The target was the DUF433 domain-containing protein from candidate division MSBL1.

Target sequence: MSEVKGKGSKIVKNEEVLGGKPRIEGTRIGVVDIVELYSELDYHPERIATELDLRIEQVFSALQYFYEHPNEIREEMKKRRNCSKNG

Starting nanobody (both chains numbered sequentially): QVQLVESGGGLVQAGGTLKLSCAASGSISSFNIMAWYRQAPGKQRELVASILASGITVYADSVKGRFTISKDNAENTLYLRMNSLKPEDTAVYYCKAISPFININLDYWGQGTQVTVSS

Predicted starting complex, target first:
Amino acid sequence: MSEVKGKGSKIVKNEEVLGGKPRIEGTRIGVVDIVELYSELDYHPERIATELDLRIEQVFSALQYFYEHPNEIREEMKKRRNCSKNG
Amino acid sequence: QVQLVESGGGLVQAGGTLKLSCAASGSISSFNIMAWYRQAPGKQRELVASILASGITVYADSVKGRFTISKDNAENTLYLRMNSLKPEDTAVYYCKAISPFININLDYWGQGTQVTVSS
Repeated sequence: MSEVKGKGSKIVKNEEVLGGKPRIEGTRIGVVDIVELYSELDYHPERIATELDLRIEQVFSALQYFYEHPNEIREEMKKRRNCSKNG
Repeated sequence: QVQLVESGGGLVQAGGTLKLSCAASGSISSFNIMAWYRQAPGKQRELVASILASGITVYADSVKGRFTISKDNAENTLYLRMNSLKPEDTAVYYCKAISPFININLDYWGQGTQVTVSS
């Protein structure tokens, strides 16, 4: 069996990385990070790629994951808000 | 309702340093994103630096290596440390806090603090 690693644009989940949250393979960059930059800060995908040292296809894979699993990502964003509440 | 109040602006010589603070009067835990923007006279407001809940920071090209964004959740305060200031950095600096809900306008802005860099 060959080990599948370094495809570069896949979205993966591993419990030991980001608590199993969806992320870009080979990085610690979560789908939520991409969605927040794109949707909330209005960063163009090429700018996100440059700023985070990603290939453009990695950024689009994260956005595609969001559009395919919007409730999962929205719930993750809500949890981040609650966990960061520290007045 | 959260109020954001910026401080730390002022007049400084080129090459100098300033540290801006943005104090929140309510809970900042409802925000996934906090950011600094600036607006120079006659120009559009532009994003300077942002910090995500994950700790990821992003900077405008014009300030990379000179500015550092950070936050202190216990003090409900966002910071911008500004080194090697240039006259081109002269602007009103605004703090912004962003709710993570897509396509809704839940942005909170401070009133701004003036930074003036003399040559």

All structures here were computed, and every statement about binding is a prediction from a modelled interface rather than a measurement.

For the S54G/I98L mutant, the model predicted severely impaired binding. In the parent sequence, S54 in CDR2 hydrogen-bonded to the target's D33 and R80, while I98 in CDR3 rested against target E40 and L41. Glycine removed the hydroxyl and leucine moved the side-chain branch, so either could have hurt. The mutant had no reliable pose to settle the question, and the parent was kept.

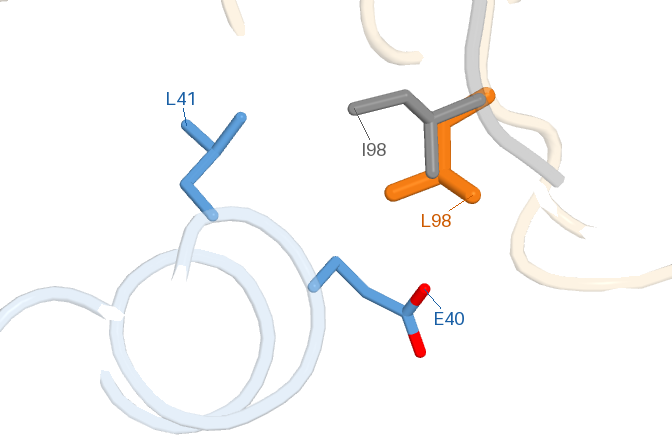
I98L beside target E40 and L41, overlaid on the parent's pose, with the old side chain gray, the new one orange and target residues blue. Each close-up shows one of several predicted models, with close polar atoms joined by dashes; the description keeps to bonds found in a majority of the models.

N32L/A53T/S54N came out as probably far looser than the parent sequence. The binder's N32, in CDR1, had hydrogen-bonded to target E36 and to the backbone of M77 and R81, which a leucine side chain cannot do. A53T added bulk near target R80, and S54N replaced the small hydroxyl with an amide. Lost polar contacts seemed a likely cause, though the complex could not be modelled with confidence.

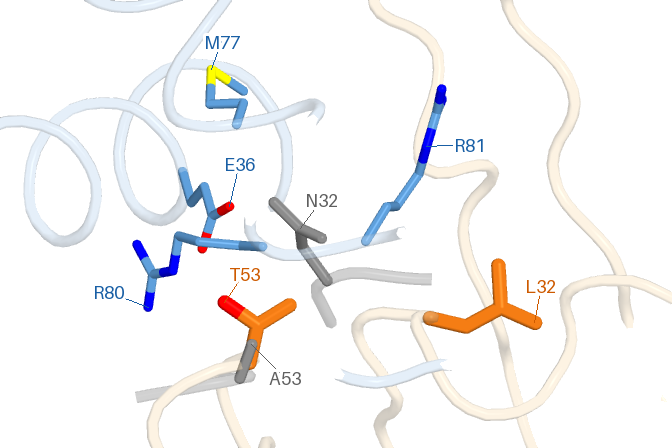
N32L and A53T overlaid on the parent's pose, with target E36, M77, R80 and R81.

Against the target, S54T/Y59N/I102L made for a worse predicted binder. Threonine preserved the hydroxyl facing target D33 and R80 but added a methyl group. Y59 in CDR2 had bonded to target R47 through its backbone, and I102 in CDR3 had only grazed target E40. With no dependable pose, the loss could not be traced to any one substitution.

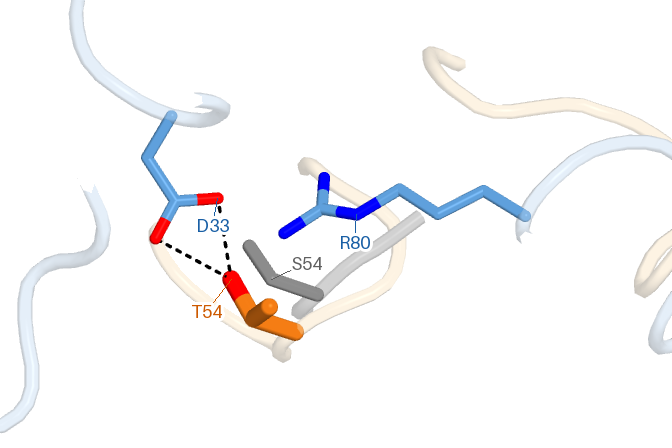
S54T next to target D33 and R80.

Introducing P100V/I102L in CDR3 gave tighter predicted binding, and this mutant became the parent sequence. P100 had lain against target M77 and R81. Valine held on to M77, a good hydrophobic partner, and added a backbone hydrogen bond to R81, perhaps because the loop was freed from the proline ring. L102 now brushed target K78 instead of E40, while the binder's N32 lost its bond to the R81 backbone. The new contact pointed toward V100, but the pair was not separated.

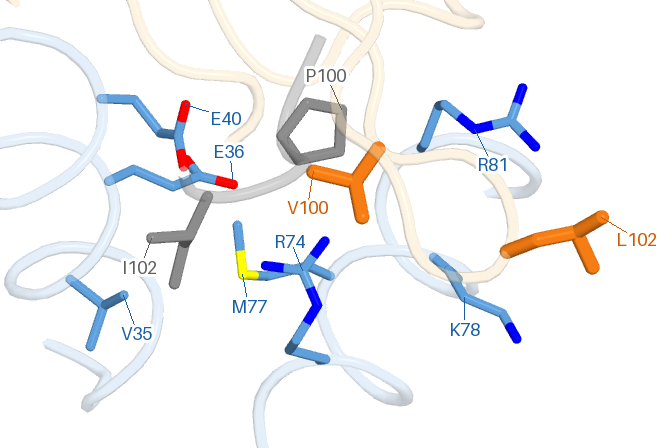
P100V and I102L among target residues including E40, M77, K78 and R81.

The model's verdict on S29G/L52F/I98T was greatly weakened binding. L52 in CDR2 had sat against target D33 and L37, where a rigid phenyl ring may not have fitted. Glycine stripped the CDR1 side chain that touched target K85, and threonine put a smaller, more polar group near target E40 and L41. No trustworthy pose emerged, so these remained guesses.

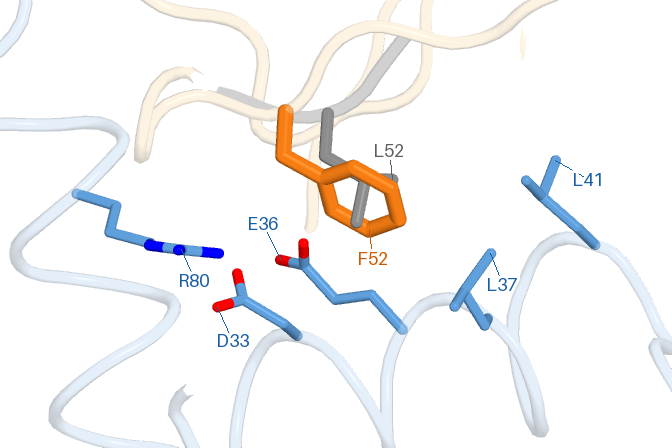
L52F with nearby target residues, including D33, L37 and L41.

Y59L/K96F was flagged as likely to bind much more loosely than the parent. The binder's Y59 reached target R47 with its backbone, which leucine could in principle still do, so any harm there may have been indirect. K96 in CDR3 made only glancing contact with target E40, but phenylalanine removed a positive charge near that acid. The old contacts offered little explanation, and the new ones were unresolved.

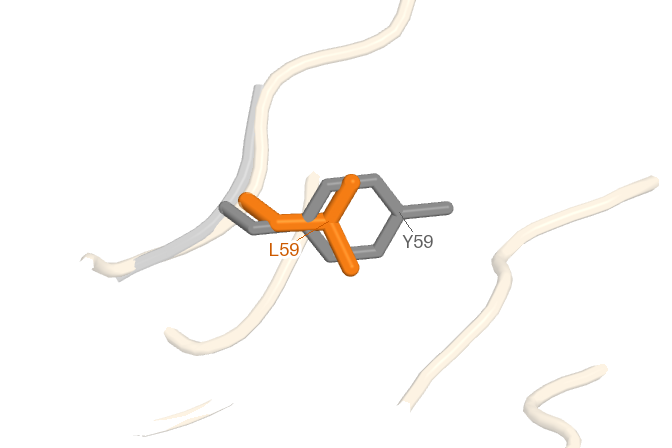
Y59L, with no target residue close enough to be drawn.

I33Q/V100L/N105L made for a far poorer binder in the prediction. The binder's I33, in CDR1, had nestled against target E36, E40 and L41, and glutamine put a polar amide in that spot. V100L lengthened the side chain on target M77, and N105L removed a CDR3 hydrogen bond to target E40. Any of these could explain the drop, and the model found no convincing way to dock the mutant.

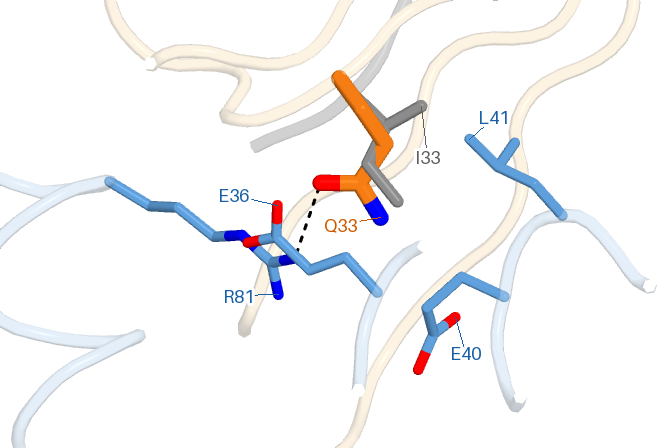
I33Q facing target E36, E40, L41 and R81.

With S30A/S54E introduced, computed binding fell sharply. S30 in CDR1 had only skimmed target R81, whereas S54 was hydrogen-bonded to target D33. Glutamate there would bring one carboxylate up against another, which made it the stronger suspect, although the pose was too uncertain to confirm a clash.

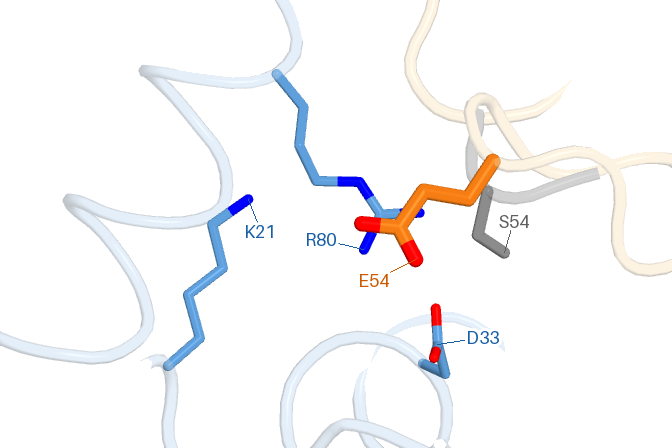
S54E near target K21, D33 and R80.

The model returned impaired binding for S30D/N32D/I104G. The binder's D32 formed salt bridges with target R80 and R81, but it gave up asparagine's hydrogen bonds to target E36 and the M77 backbone, and it sat close to E36's negative charge. D30 leaned on target K85, and the binder's L102 settled against target R74 and K78. Position 104 in CDR3 had no lasting contact either way, though glycine may have loosened the loop. The added salt bridges apparently did not cover these costs.

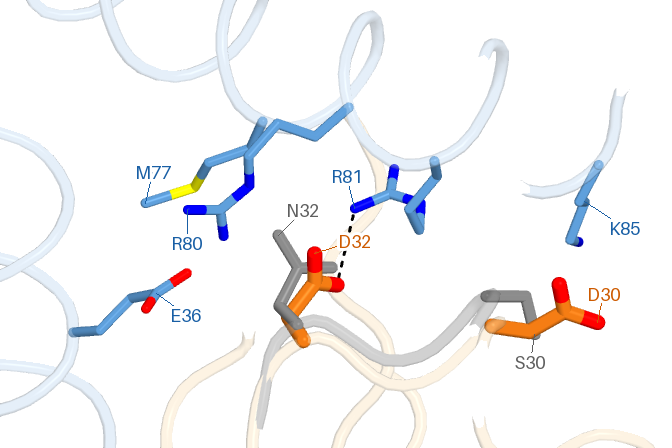
N32D and S30D with target E36, M77, R80, R81 and K85.

I33Y/V58D was marked as probably much weaker than the parent sequence. V58 in CDR2 had packed against target L37, Y43 and E51, so aspartate would place a charge against greasy side chains and beside another acid. Tyrosine at binder position 33 also needed far more room than isoleucine against target E36, E40 and L41. Both looked like poor matches, and no reliable complex was obtained.

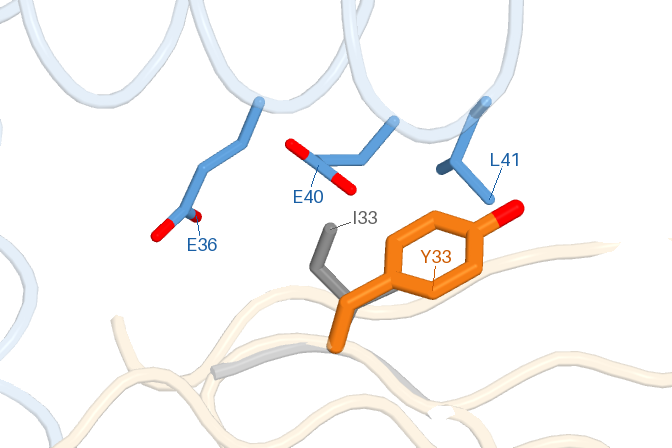
I33Y overlaid on the parent's pose, beside target E36, E40 and L41.

S30W/S99W yielded a much worse predicted binder. These serines, in CDR1 and CDR3, had each made only light contact with target R81. Tryptophan can stack on arginine, but two such large rings may have crowded the site or distorted the loops. The model could not place the mutant with any certainty.

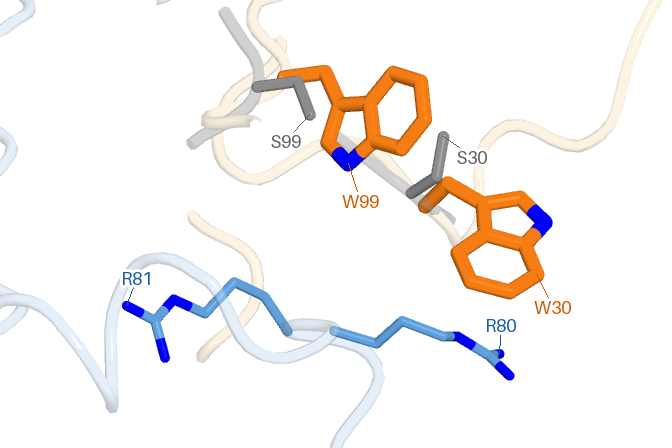
S30W and S99W around target R80 and R81.

Bringing in F31E/S54R/N105E led to far looser computed binding, with a shifted pose. R54 made a salt bridge with target D33, bonded to the R28 backbone and touched L18, but it also pressed against the like-charged R80. E105 paired with target R81 while lying near target E40, its former hydrogen-bond partner. E31 in CDR1 merely brushed target R80.

Meanwhile, the binder's I33 gained contact with target R81, but N32 lost its bonds to target E36 and M77, and V100 came off M77. Each new salt bridge came with a repulsive neighbour, which may be why the established contacts gave way.

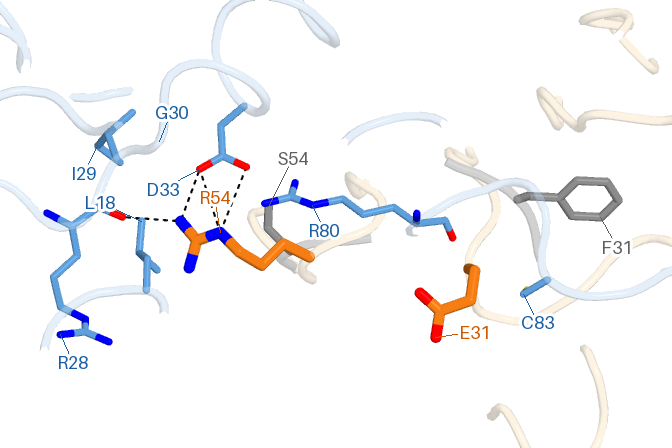
S54R and F31E with target residues including L18, R28, D33 and R80.

For A35K/L52Y, the predicted result was badly impaired binding. The binder's A35 had no persistent target contact, and lysine put a long, charged chain in a normally tucked-in position at the end of CDR1. Tyrosine, like phenylalanine earlier, brought a ring to where L52 met target D33 and L37. Crowding was plausible, but there was no credible pose to check it against.

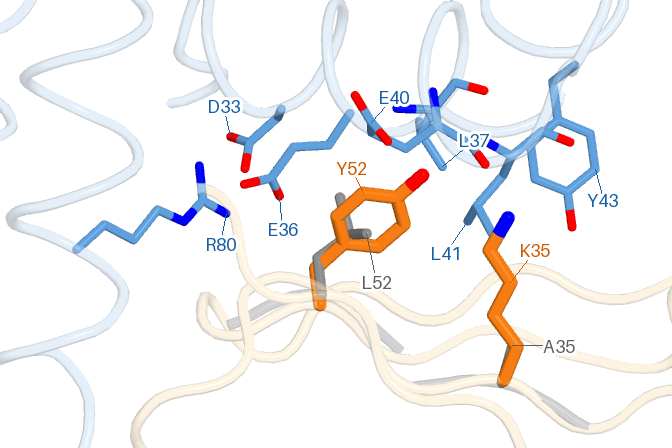
L52Y and A35K overlaid on the parent's pose, with target residues including D33, L37 and L41.

A35I/V100A registered as probably looser than the parent. I35 reached target L41, and the binder's S30 gained contact with target R81. However, A100 only grazed target M77, K78 and R81, without valine's packing on M77 or its backbone bond to R81. Alanine seemed too small for this spot, though I35 could have contributed to the loss.

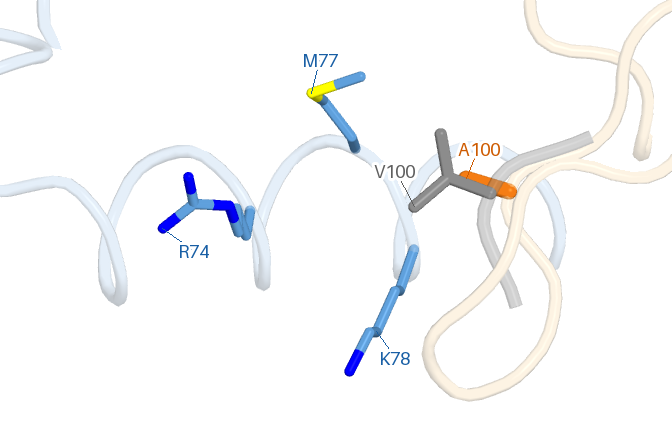
V100A beside target R74, M77 and K78.

Against the target, L52Y/S54I/L102G was expected to be a far worse binder. It again put an aromatic ring by target D33 and L37, and isoleucine removed the hydroxyl that bonded to D33. Glycine took away a light touch on target K78 and probably made CDR3 floppier. The docking was inconclusive, so the blame could not be divided.

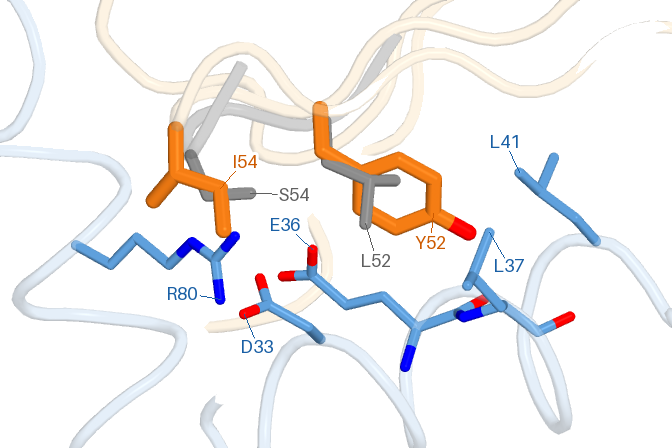
L52Y and S54I overlaid on the parent's pose, with target residues including D33, L37 and R80.

When F31I/N105S was introduced, predicted binding tightened, and the mutant took over as the parent sequence. S105 retained asparagine's hydrogen bond to target E40 and added one to R74. A hydroxyl both donates and accepts, which may suit a place between an acid and a base. I31 lightly touched target R81, where phenylalanine had made no regular contact. The binder's V100 also gained packing on target E40, while N32 lost its bond to target E36. Neither substitution was tested alone.

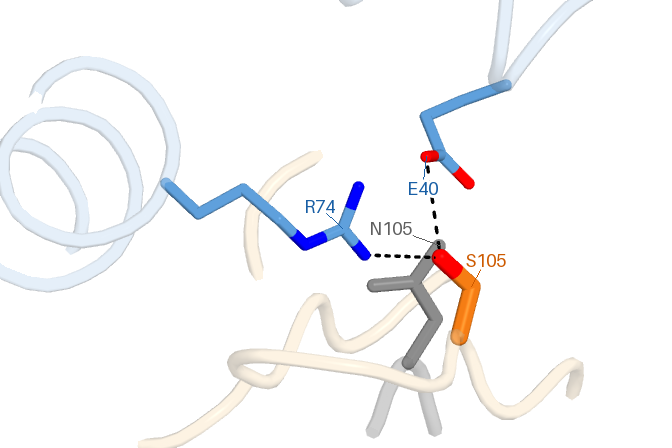
N105S with target E40 and R74.

The model reported improved binding for S29A/A53S/F101L, which became the next parent sequence. A53 had already touched target R80 and bonded to target E36 through its backbone. Serine kept those contacts and added hydrogen bonds to both residues, again engaging opposite charges without carrying one. A29 moved from faint contact with target R81 and N82 to rest on K85. L101 in CDR3 lost phenylalanine's backbone bond to target R74 and just brushed R81. S53 offered the clearest explanation, but the gain belonged to all three together.

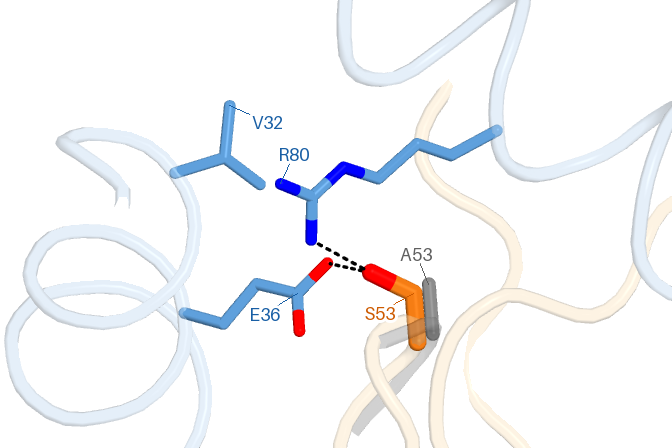
A53S next to target V32, E36 and R80.

S50F/S99F/L101N was flagged as probably binding far less tightly than the parent. S50 in CDR2 had sat at the fringe of target L41 and Y43, which looked like good company for phenylalanine, but there may have been no room. S99F enlarged a residue with no stable contact, and L101N put a polar group near target R81. No well-defined pose was found, and the cause stayed unclear.

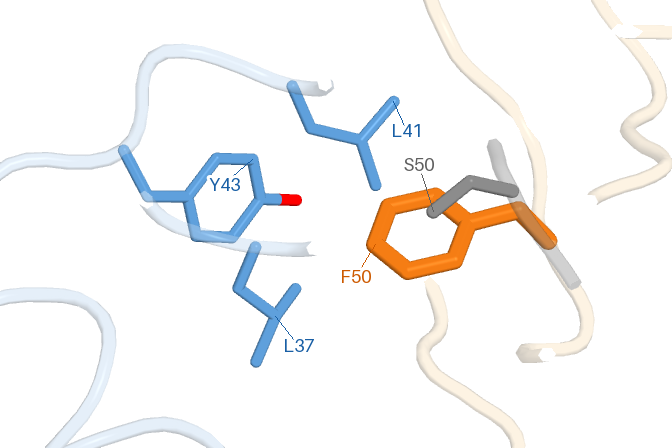
S50F near target L37, L41 and Y43.

The best design overall therefore carried S29A/F31I/A53S/P100V/F101L/I102L/N105S. It had a confidently modelled interface and was predicted to bind far better than the starting nanobody.

Final sequence: QVQLVESGGGLVQAGGTLKLSCAASGSIASINIMAWYRQAPGKQRELVASILSSGITVYADSVKGRFTISKDNAENTLYLRMNSLKPEDTAVYYCKAISVLLNISLDYWGQGTQVTVSS

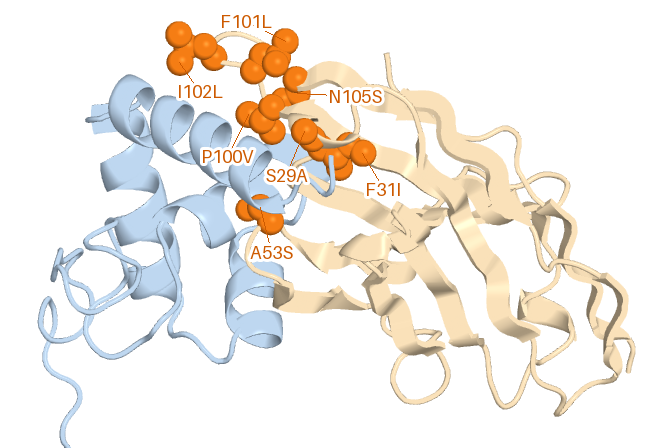
The whole final complex, with the target pale blue, the binder pale orange and side chains that differ from the start as orange spheres.

The predictions favored compact aliphatic side chains over the target's helical surface. The binder's I33 covered target E36, E40 and L41, L52 and V58 shared L37, I56 met D33, I98 met E40, and V100 lay across E40 and M77. Valine appeared in better designs than proline, alanine or leucine at position 100. The framework contributed too, with L47 on target Y43 and salt bridges from D61 to target R47 and from K64 to target E51.

Where the target's acids and arginines lay close together, the predictions favored small, neutral hydrogen-bonding groups: binder S53 for target E36 and R80, S54 for D33, S105 for E40, and N32 for the M77 backbone. Every mutant that replaced S54 fared worse, even the one with threonine.

They disfavored new charges at binder positions 32, 54, 58 and 105, aromatic rings at 30, 33, 50, 52 and 99, and glycine substitutions in the loops. Since every mutant combined several substitutions, these are patterns across the predictions rather than isolated effects.